# Tuning a nanobody against a Paenibacillus TnsA domain protein

The target is a TnsA endonuclease N-terminal domain-containing protein from Paenibacillus.

Target sequence: MRHYQLPYTPIVMPRSKKYGNNYWNSKGPKVDRDVILYSDLEYDHWVRIETTPDVIEYCEQPLEITYVLNDKQHRTIFDMCELHRNGSRIFVEVKYEKT

Starting nanobody, numbered sequentially: QVQLVESGGGSVQAGGSLRLSCAASGNTYRIYDLGWFRQAPGKEREGVAALSIFFRSTYYADSVKGRFTVSLDNAKNTVYLQMNSLKPEDTALYYCAATKSVIEGDPLYPGFYDYWGQGTQVTVSA

In silico complex, binder last:
Amino acid sequence: MRHYQLPYTPIVMPRSKKYGNNYWNSKGPKVDRDVILYSDLEYDHWVRIETTPDVIEYCEQPLEITYVLNDKQHRTIFDMCELHRNGSRIFVEVKYEKT
Amino acid sequence: QVQLVESGGGSVQAGGSLRLSCAASGNTYRIYDLGWFRQAPGKEREGVAALSIFFRSTYYADSVKGRFTVSLDNAKNTVYLQMNSLKPEDTALYYCAATKSVIEGDPLYPGFYDYWGQGTQVTVSA
């Protein structure tokens, strides 16, 4: 059984809510499990972190948060949480990531 | 898609003060972390101060803690670095940086930042 440093379990989206959308299911070498990704942008980001030496672990769709901005409630699900060799965790919304 | 322009650098005697400004423009939506970094000749770029919009907190290198203050003016999309009690060892090219990722850990690590300015020189004479 694989032990992970990140405390997250991937949030799985029902396929029926993703009508017409791409769906990727690939073995993730760094996490030694299947990884489910829901867009080409998520897949491209995943390939990049799998080939980045300083990223030692990750979890796709790690959590949903609710926050208040300008007196309005907003929700987001981060697309990825990445654990870096220096112990930092980086939370990414792939839609807004540069390059 | 994000441009950062630093200003406010210059020459000052030890013990003096300077205020650096960094104006952000372009697609600034979802910038979560802003930071100030510096590089002296022959040295690695190092983190000086950072501000997390997501956590509403500030972070400082030990060497500048108590002397430097980072702040943000949201209305002007401008981050500032107030530098007091300047020392010759603060002499460096100072860079503004930003990222649209949330950093939990070391926000002074330059490798987490996607957007960088061109830098502004700070020179502190004895």

All structures and binding changes described here are computed predictions, not measurements.

## 1. K100E

K100E reverses the charge of the binder's CDR3 residue Lys100, which rests against target Tyr96. This variant's predicted binding is weaker than that of the parent sequence, meaning the best design so far, so the change is dropped.

Glu100 finds no stable partner, and binder Arg30 shifts from target Tyr96 to the like-charged Lys95. Lysine's longer hydrocarbon stem probably suits the tyrosine ring better than glutamate does.

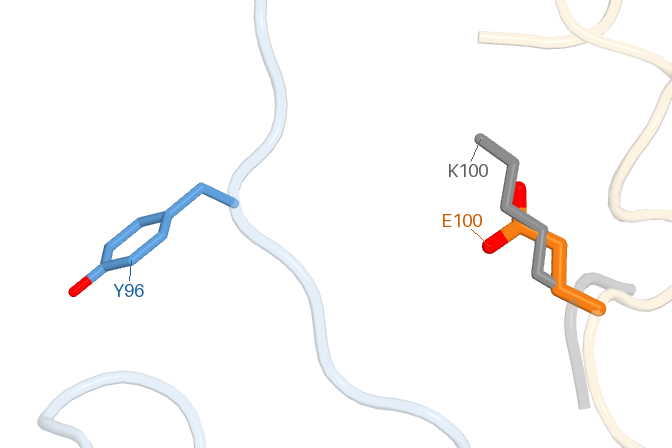
K100E beside target Tyr96, with the old side chain gray, the new one orange and the target's residues blue. Only one of the repeated predictions is pictured each time, with dashes for its possible hydrogen bonds; the text follows the consensus of the predictions, so the two can differ.

## 2. I103L and D114T

Both changes are in CDR3, where Ile103 contacts target Ile90 and Asp114 has no consistent partner. Following I103L and D114T, the target is expected to be bound far worse than by the parent sequence, which stays.

The variant cannot be placed reliably on the target. Leucine is as hydrophobic as isoleucine but branches differently, so shape may matter here, though D114T could also be responsible.

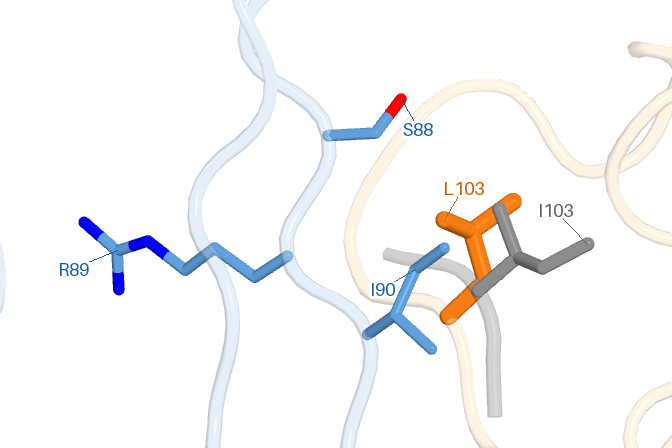
I103L near target Ser88, Arg89 and Ile90.

## 3. I103D and F112L

I103D puts a charge beside target Ile90, while F112L removes a CDR3 ring lying against target His84, Ser88 and Ile90. In the prediction, this looks like a far worse binder than the parent sequence, and neither change is kept.

No dependable complex emerges. Burying a carboxylate is generally costly and leucine covers less surface than phenylalanine, so either change could hurt.

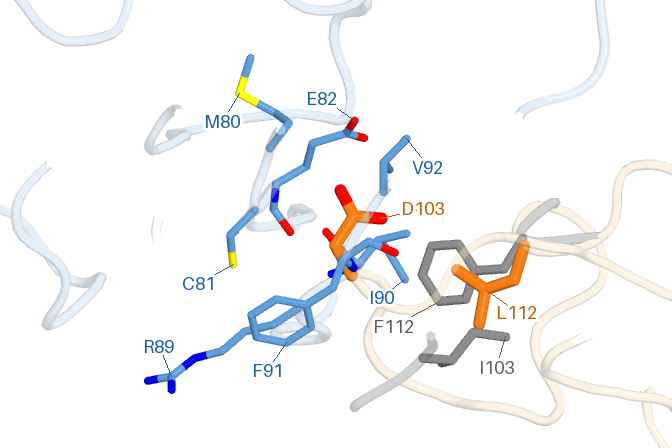
I103D and F112L overlaid on the parent's pose, near target Arg89, Ile90, Phe91 and Val92.

## 4. F112N

F112N alone swaps that same ring for a small polar amide. After this change, the binder is predicted to hold the target far more loosely than the parent sequence does, so Phe112 stays.

The binding geometry becomes uncertain, but this time the loss traces to one position. The target's His84 and Ile90 patch probably needs a broad nonpolar cover.

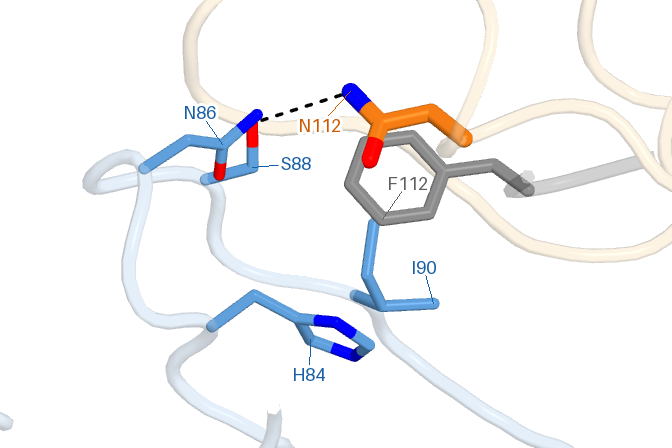
F112N beside target His84, Asn86, Ser88 and Ile90.

## 5. Y32F and V102W

In CDR1, Tyr32 hydrogen-bonds to target Glu93. In CDR3, Val102 touches target Phe78 and Phe91 and pairs its backbone with Phe91. Modelled binding of the Y32F and V102W variant is stronger than that of the parent sequence, and it becomes the new parent.

Phe32 gives up the hydrogen bond and settles against target Ile65 and Phe78, while binder Phe54 trades target Ile65 for Tyr67. Trp102 keeps valine's partners and backbone bond. Both changes plausibly suit this hydrophobic face of the target's strands, but their contributions cannot be separated.

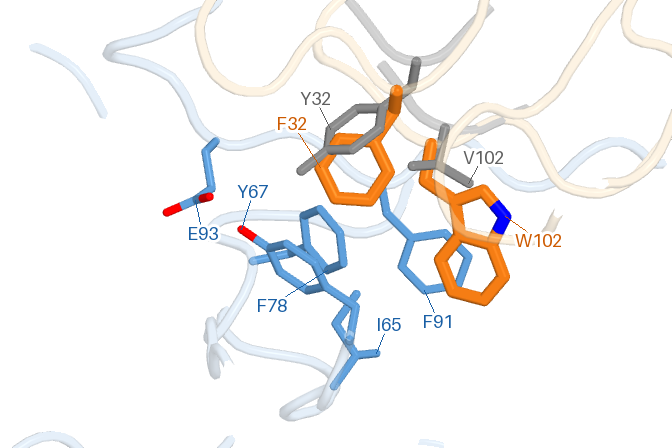
Y32F and V102W among target Ile65, Tyr67, Phe78, Phe91 and Glu93.

## 6. I103Q and Y115D

Within CDR3, Ile103 meets target Ile90 and Tyr115 lies against target Lys98. Following I103Q and Y115D, the target is predicted to be bound far worse than by the parent sequence, so both are discarded.

There is no trustworthy pose to inspect. Both changes replace packing surface with polar groups, and any attraction between Asp115 and the target lysine apparently fails to compensate.

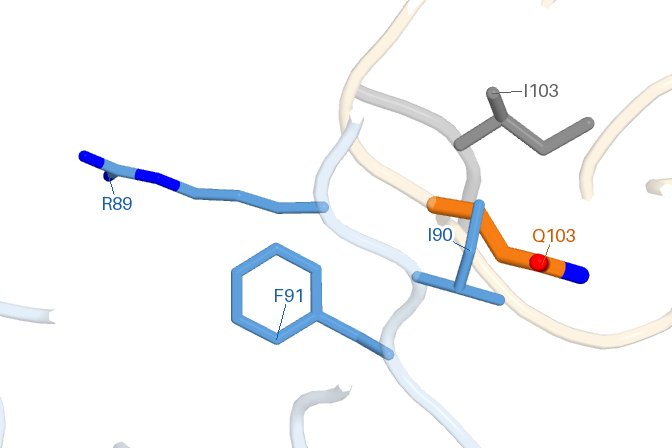
I103Q overlaid on the parent's pose, beside target Arg89, Ile90 and Phe91.

## 7. Y109A and Y115G

These changes remove the CDR3 rings of Tyr109, which touches target His84, and Tyr115, which touches target Lys98. The modelled variant looks like a much poorer binder than the parent sequence and is set aside.

Its placement is unresolved. Lost packing at either site could explain this, as could the flexibility glycine adds to the loop.

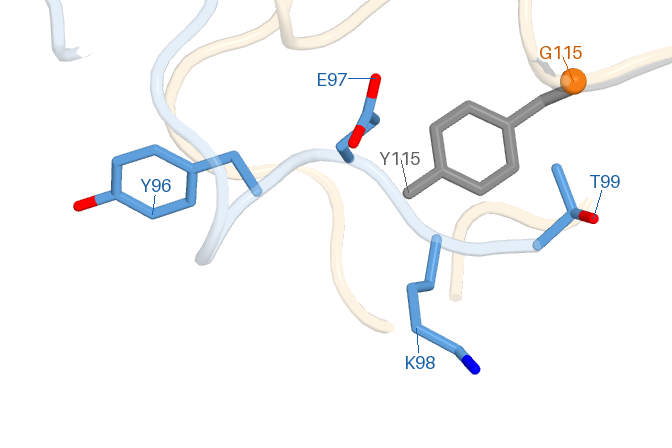
Y115G overlaid on the parent's pose, near target Tyr96, Glu97, Lys98 and Thr99.

## 8. F32L and G105M

F32L shrinks the CDR1 residue facing target Ile65 and Phe78. G105M adds bulk where CDR3 only grazes target Ser88. After both changes, the binder's predicted grip is far looser than that of the parent sequence, which is retained.

With no reliable complex, the cause is open: leucine may fill the aromatic site poorly, or methionine may disturb a turn that needs glycine.

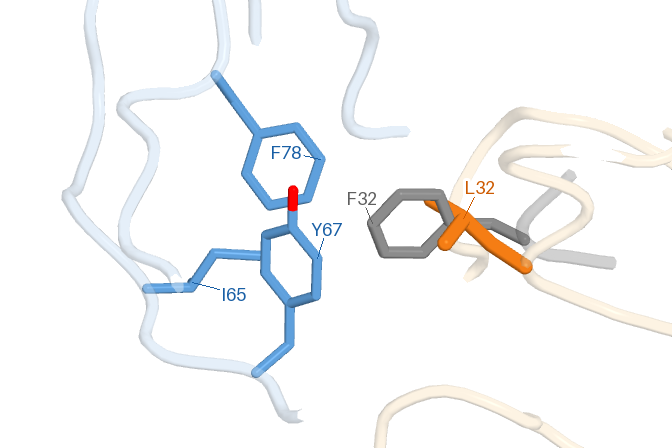
F32L beside target Ile65, Tyr67 and Phe78.

## 9. S101Y and Y115R

S101Y enlarges a CDR3 serine that lightly brushes target Ile90, Phe91 and Val92, and Y115R replaces the ring against target Lys98. Computed binding is far weaker than that of the parent sequence, and neither change carries forward.

No clear binding mode appears. Tyr101 may crowd the target strand, while Arg115 would bring positive charge next to the lysine.

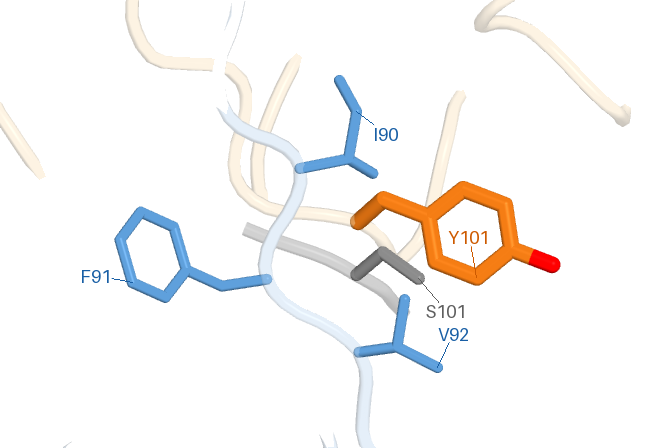
S101Y near target Ile90, Phe91 and Val92.

## 10. F32W and Y109K

F32W enlarges the ring against target Ile65 and Phe78, and Y109K puts a flexible cation where tyrosine meets target His84. Following these changes, the target is expected to be bound much worse than by the parent sequence, so both are dropped.

The pose is too uncertain to assign blame. Tryptophan might be oversized here, or lysine might be a poor substitute for ring packing.

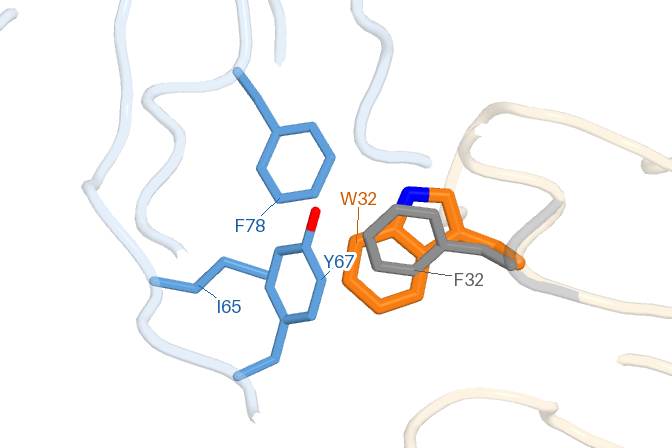
F32W overlaid on the parent's pose, beside target Ile65, Tyr67 and Phe78.

## 11. F112Y and D114G

F112Y adds a hydroxyl to the ring covering target His84, Ser88 and Ile90. D114G removes a side chain with no lasting target contact. As predicted, this variant looks like a far worse binder than the parent sequence, which stands.

It has no well-defined position on the target. The hydroxyl may be hard to accommodate, or Asp114 may help shape CDR3.

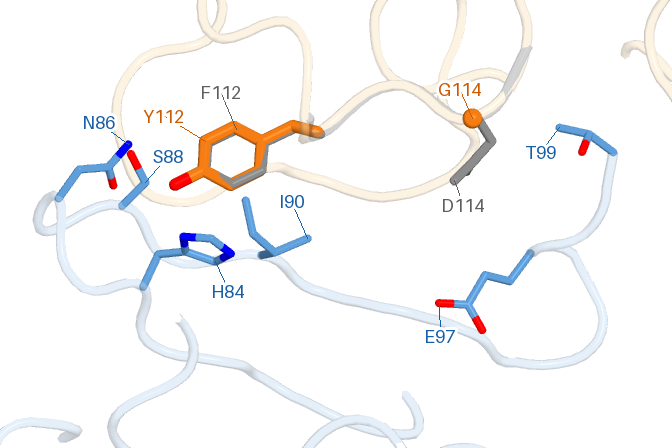
F112Y and D114G overlaid on the parent's pose, near target His84, Ser88, Ile90 and Glu97.

## 12. Y115S

Y115S keeps a hydroxyl but removes the ring that meets target Lys98. After this single change, the binder is expected to hold on far more loosely than the parent sequence does, so Tyr115 remains.

No convincing complex forms. The ring probably supports the lysine's hydrocarbon stem or the base of CDR3, and its loss could be enough to explain variants 6, 7 and 9.

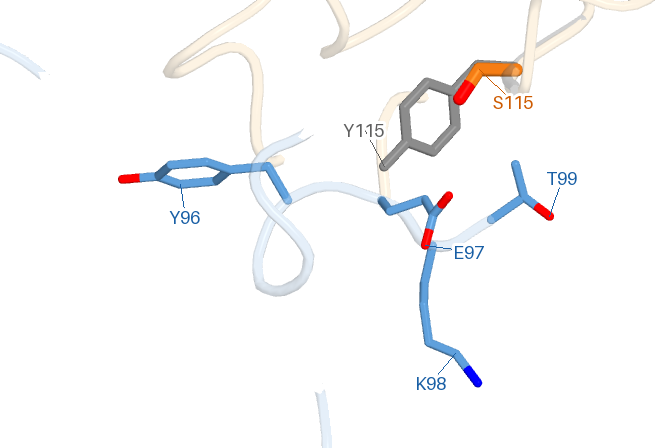
Y115S overlaid on the parent's pose, near target Tyr96, Glu97, Lys98 and Thr99.

## 13. S101R

S101R places a long cation where serine skims target Ile90, Phe91 and Val92. Predicted binding is far weaker than that of the parent sequence, and the change is not adopted.

The arginine's contacts cannot be read with confidence. In this parent, the loop may be unable to accommodate its bulk.

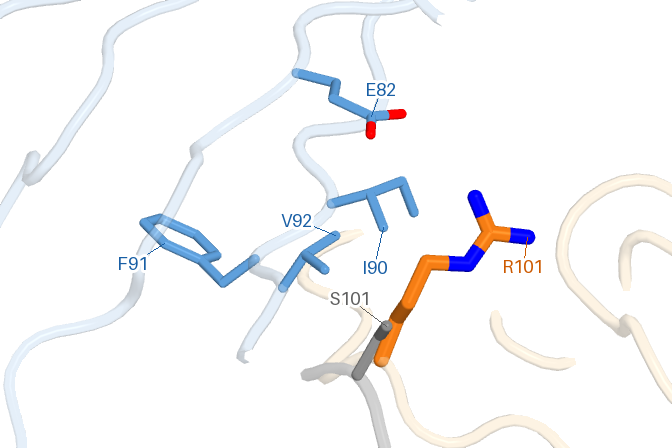
S101R near target Glu82, Ile90, Phe91 and Val92.

## 14. S101H and Y115D

S101H puts a ring beside that same target strand, and Y115D removes the tyrosine against target Lys98. Following both, the target is predicted to be bound far worse than by the parent sequence, which is unchanged.

The pose is again unreliable. Since losing Tyr115 alone is damaging, this says little about histidine.

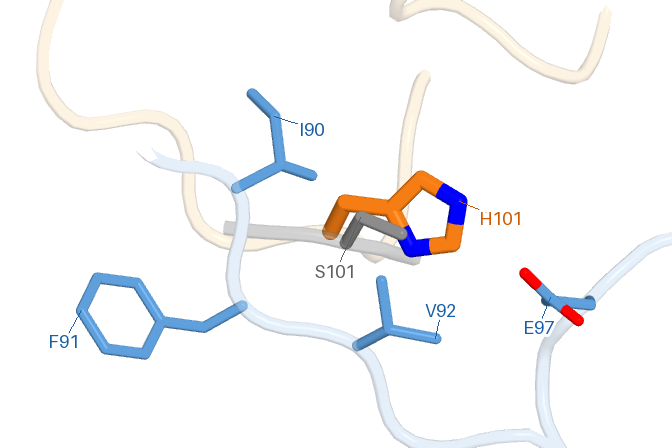
S101H near target Ile90, Phe91, Val92 and Glu97.

## 15. E104I and L108G

In CDR3, Glu104 engages target Arg89 through backbone hydrogen bonding, packing and a salt bridge, while Leu108 has no persistent target contact. The E104I and L108G variant looks like a better binder than the parent sequence in the prediction, and both changes carry forward.

Ile104 loses the salt bridge, keeps the other interactions and also reaches target Phe91. Binder Asp114 now rests against target Lys98. Isoleucine favors strand geometry, and its added packing may outweigh the ion pair, though Gly108 could also help by letting the loop adjust.

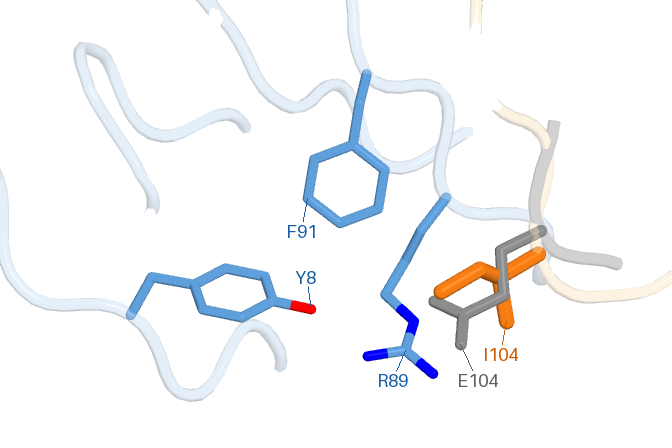
E104I beside target Tyr8, Arg89 and Phe91.

## 16. W102I and D106R

Binder Trp102 lies against target Phe78 and Phe91, and Asp106 has a backbone-mediated hydrogen bond to target Ser88. After W102I and D106R, the modelled hold is far looser than that of the parent sequence, so neither is kept.

No credible arrangement is found. Isoleucine offers less surface, but the smaller valine is tolerated in the starting design, so the charge reversal is also a serious suspect.

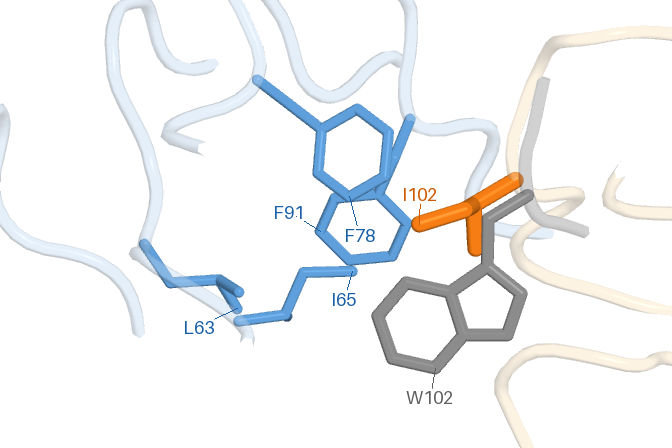
W102I overlaid on the parent's pose, near target Leu63, Ile65, Phe78 and Phe91.

## 17. S101R

S101R again replaces the serine that brushes target Ile90, Phe91 and Val92, now alongside Ile104 and Gly108. Predicted binding is stronger than that of the parent sequence, and the change is kept.

Arg101 lies against target Ile90 and forms a salt bridge with target Glu97, while binder Phe32 loses a contact with target Tyr67. Only E104I and L108G distinguish this from variant 13, so one or both presumably let the arginine reach a useful position.

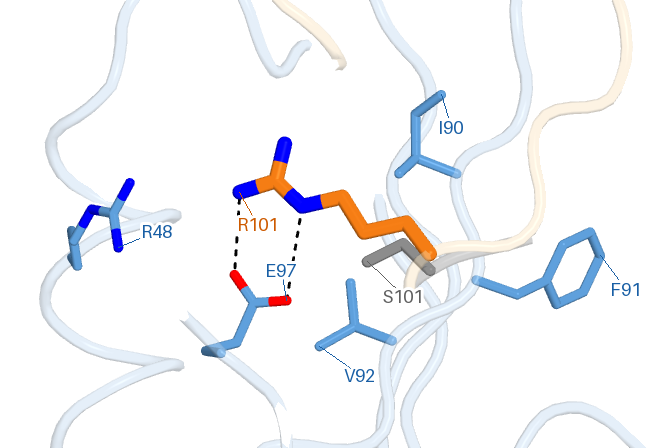
S101R near target Arg48, Ile90, Phe91, Val92 and Glu97.

## The final design and what the target favors

Variant 17 is the best overall. It carries Y32F, S101R, V102W, E104I and L108G, has a confidently modelled interface and is predicted to bind far better than the starting nanobody.

Final sequence: QVQLVESGGGSVQAGGSLRLSCAASGNTYRIFDLGWFRQAPGKEREGVAALSIFFRSTYYADSVKGRFTVSLDNAKNTVYLQMNSLKPEDTALYYCAATKRWIIGDPGYPGFYDYWGQGTQVTVSA

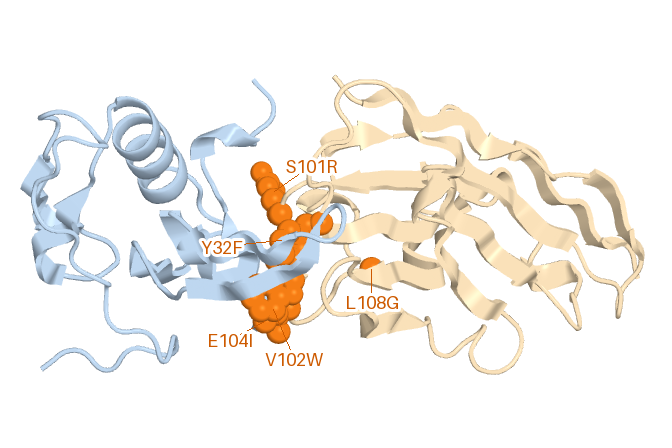
The final complex, with the target pale blue, the binder pale orange and side chains that differ from the start as orange spheres.

The predictions favor a CDR3 that pairs its backbone with target Arg89 and Phe91 and covers the surrounding hydrophobic surface. Binder Phe32, Trp102 and Ile104 together cover target Ile65, Phe78 and Phe91, while binder Ile103, Tyr109 and Phe112 cover the target's His84 and Ile90 patch. Binder Tyr29, Phe54 and Phe55 add rings along target Ile65 to Leu69.

Around this core, the predictions favor long cations on the binder: Arg30 at target Glu93, Lys100 at target Tyr96 and Arg101 at target Glu97. They also favor keeping binder Tyr115 against target Lys98.

The clearest things to avoid in the binder are glutamate at 100 and small polar residues at 112 or 115. Replacing Ile103, Tyr109 or Asp114, or resizing Phe32, also looks risky, although that evidence comes only from paired changes. Arg101 is favored only once Ile104 and Gly108 are present, so carry those three together.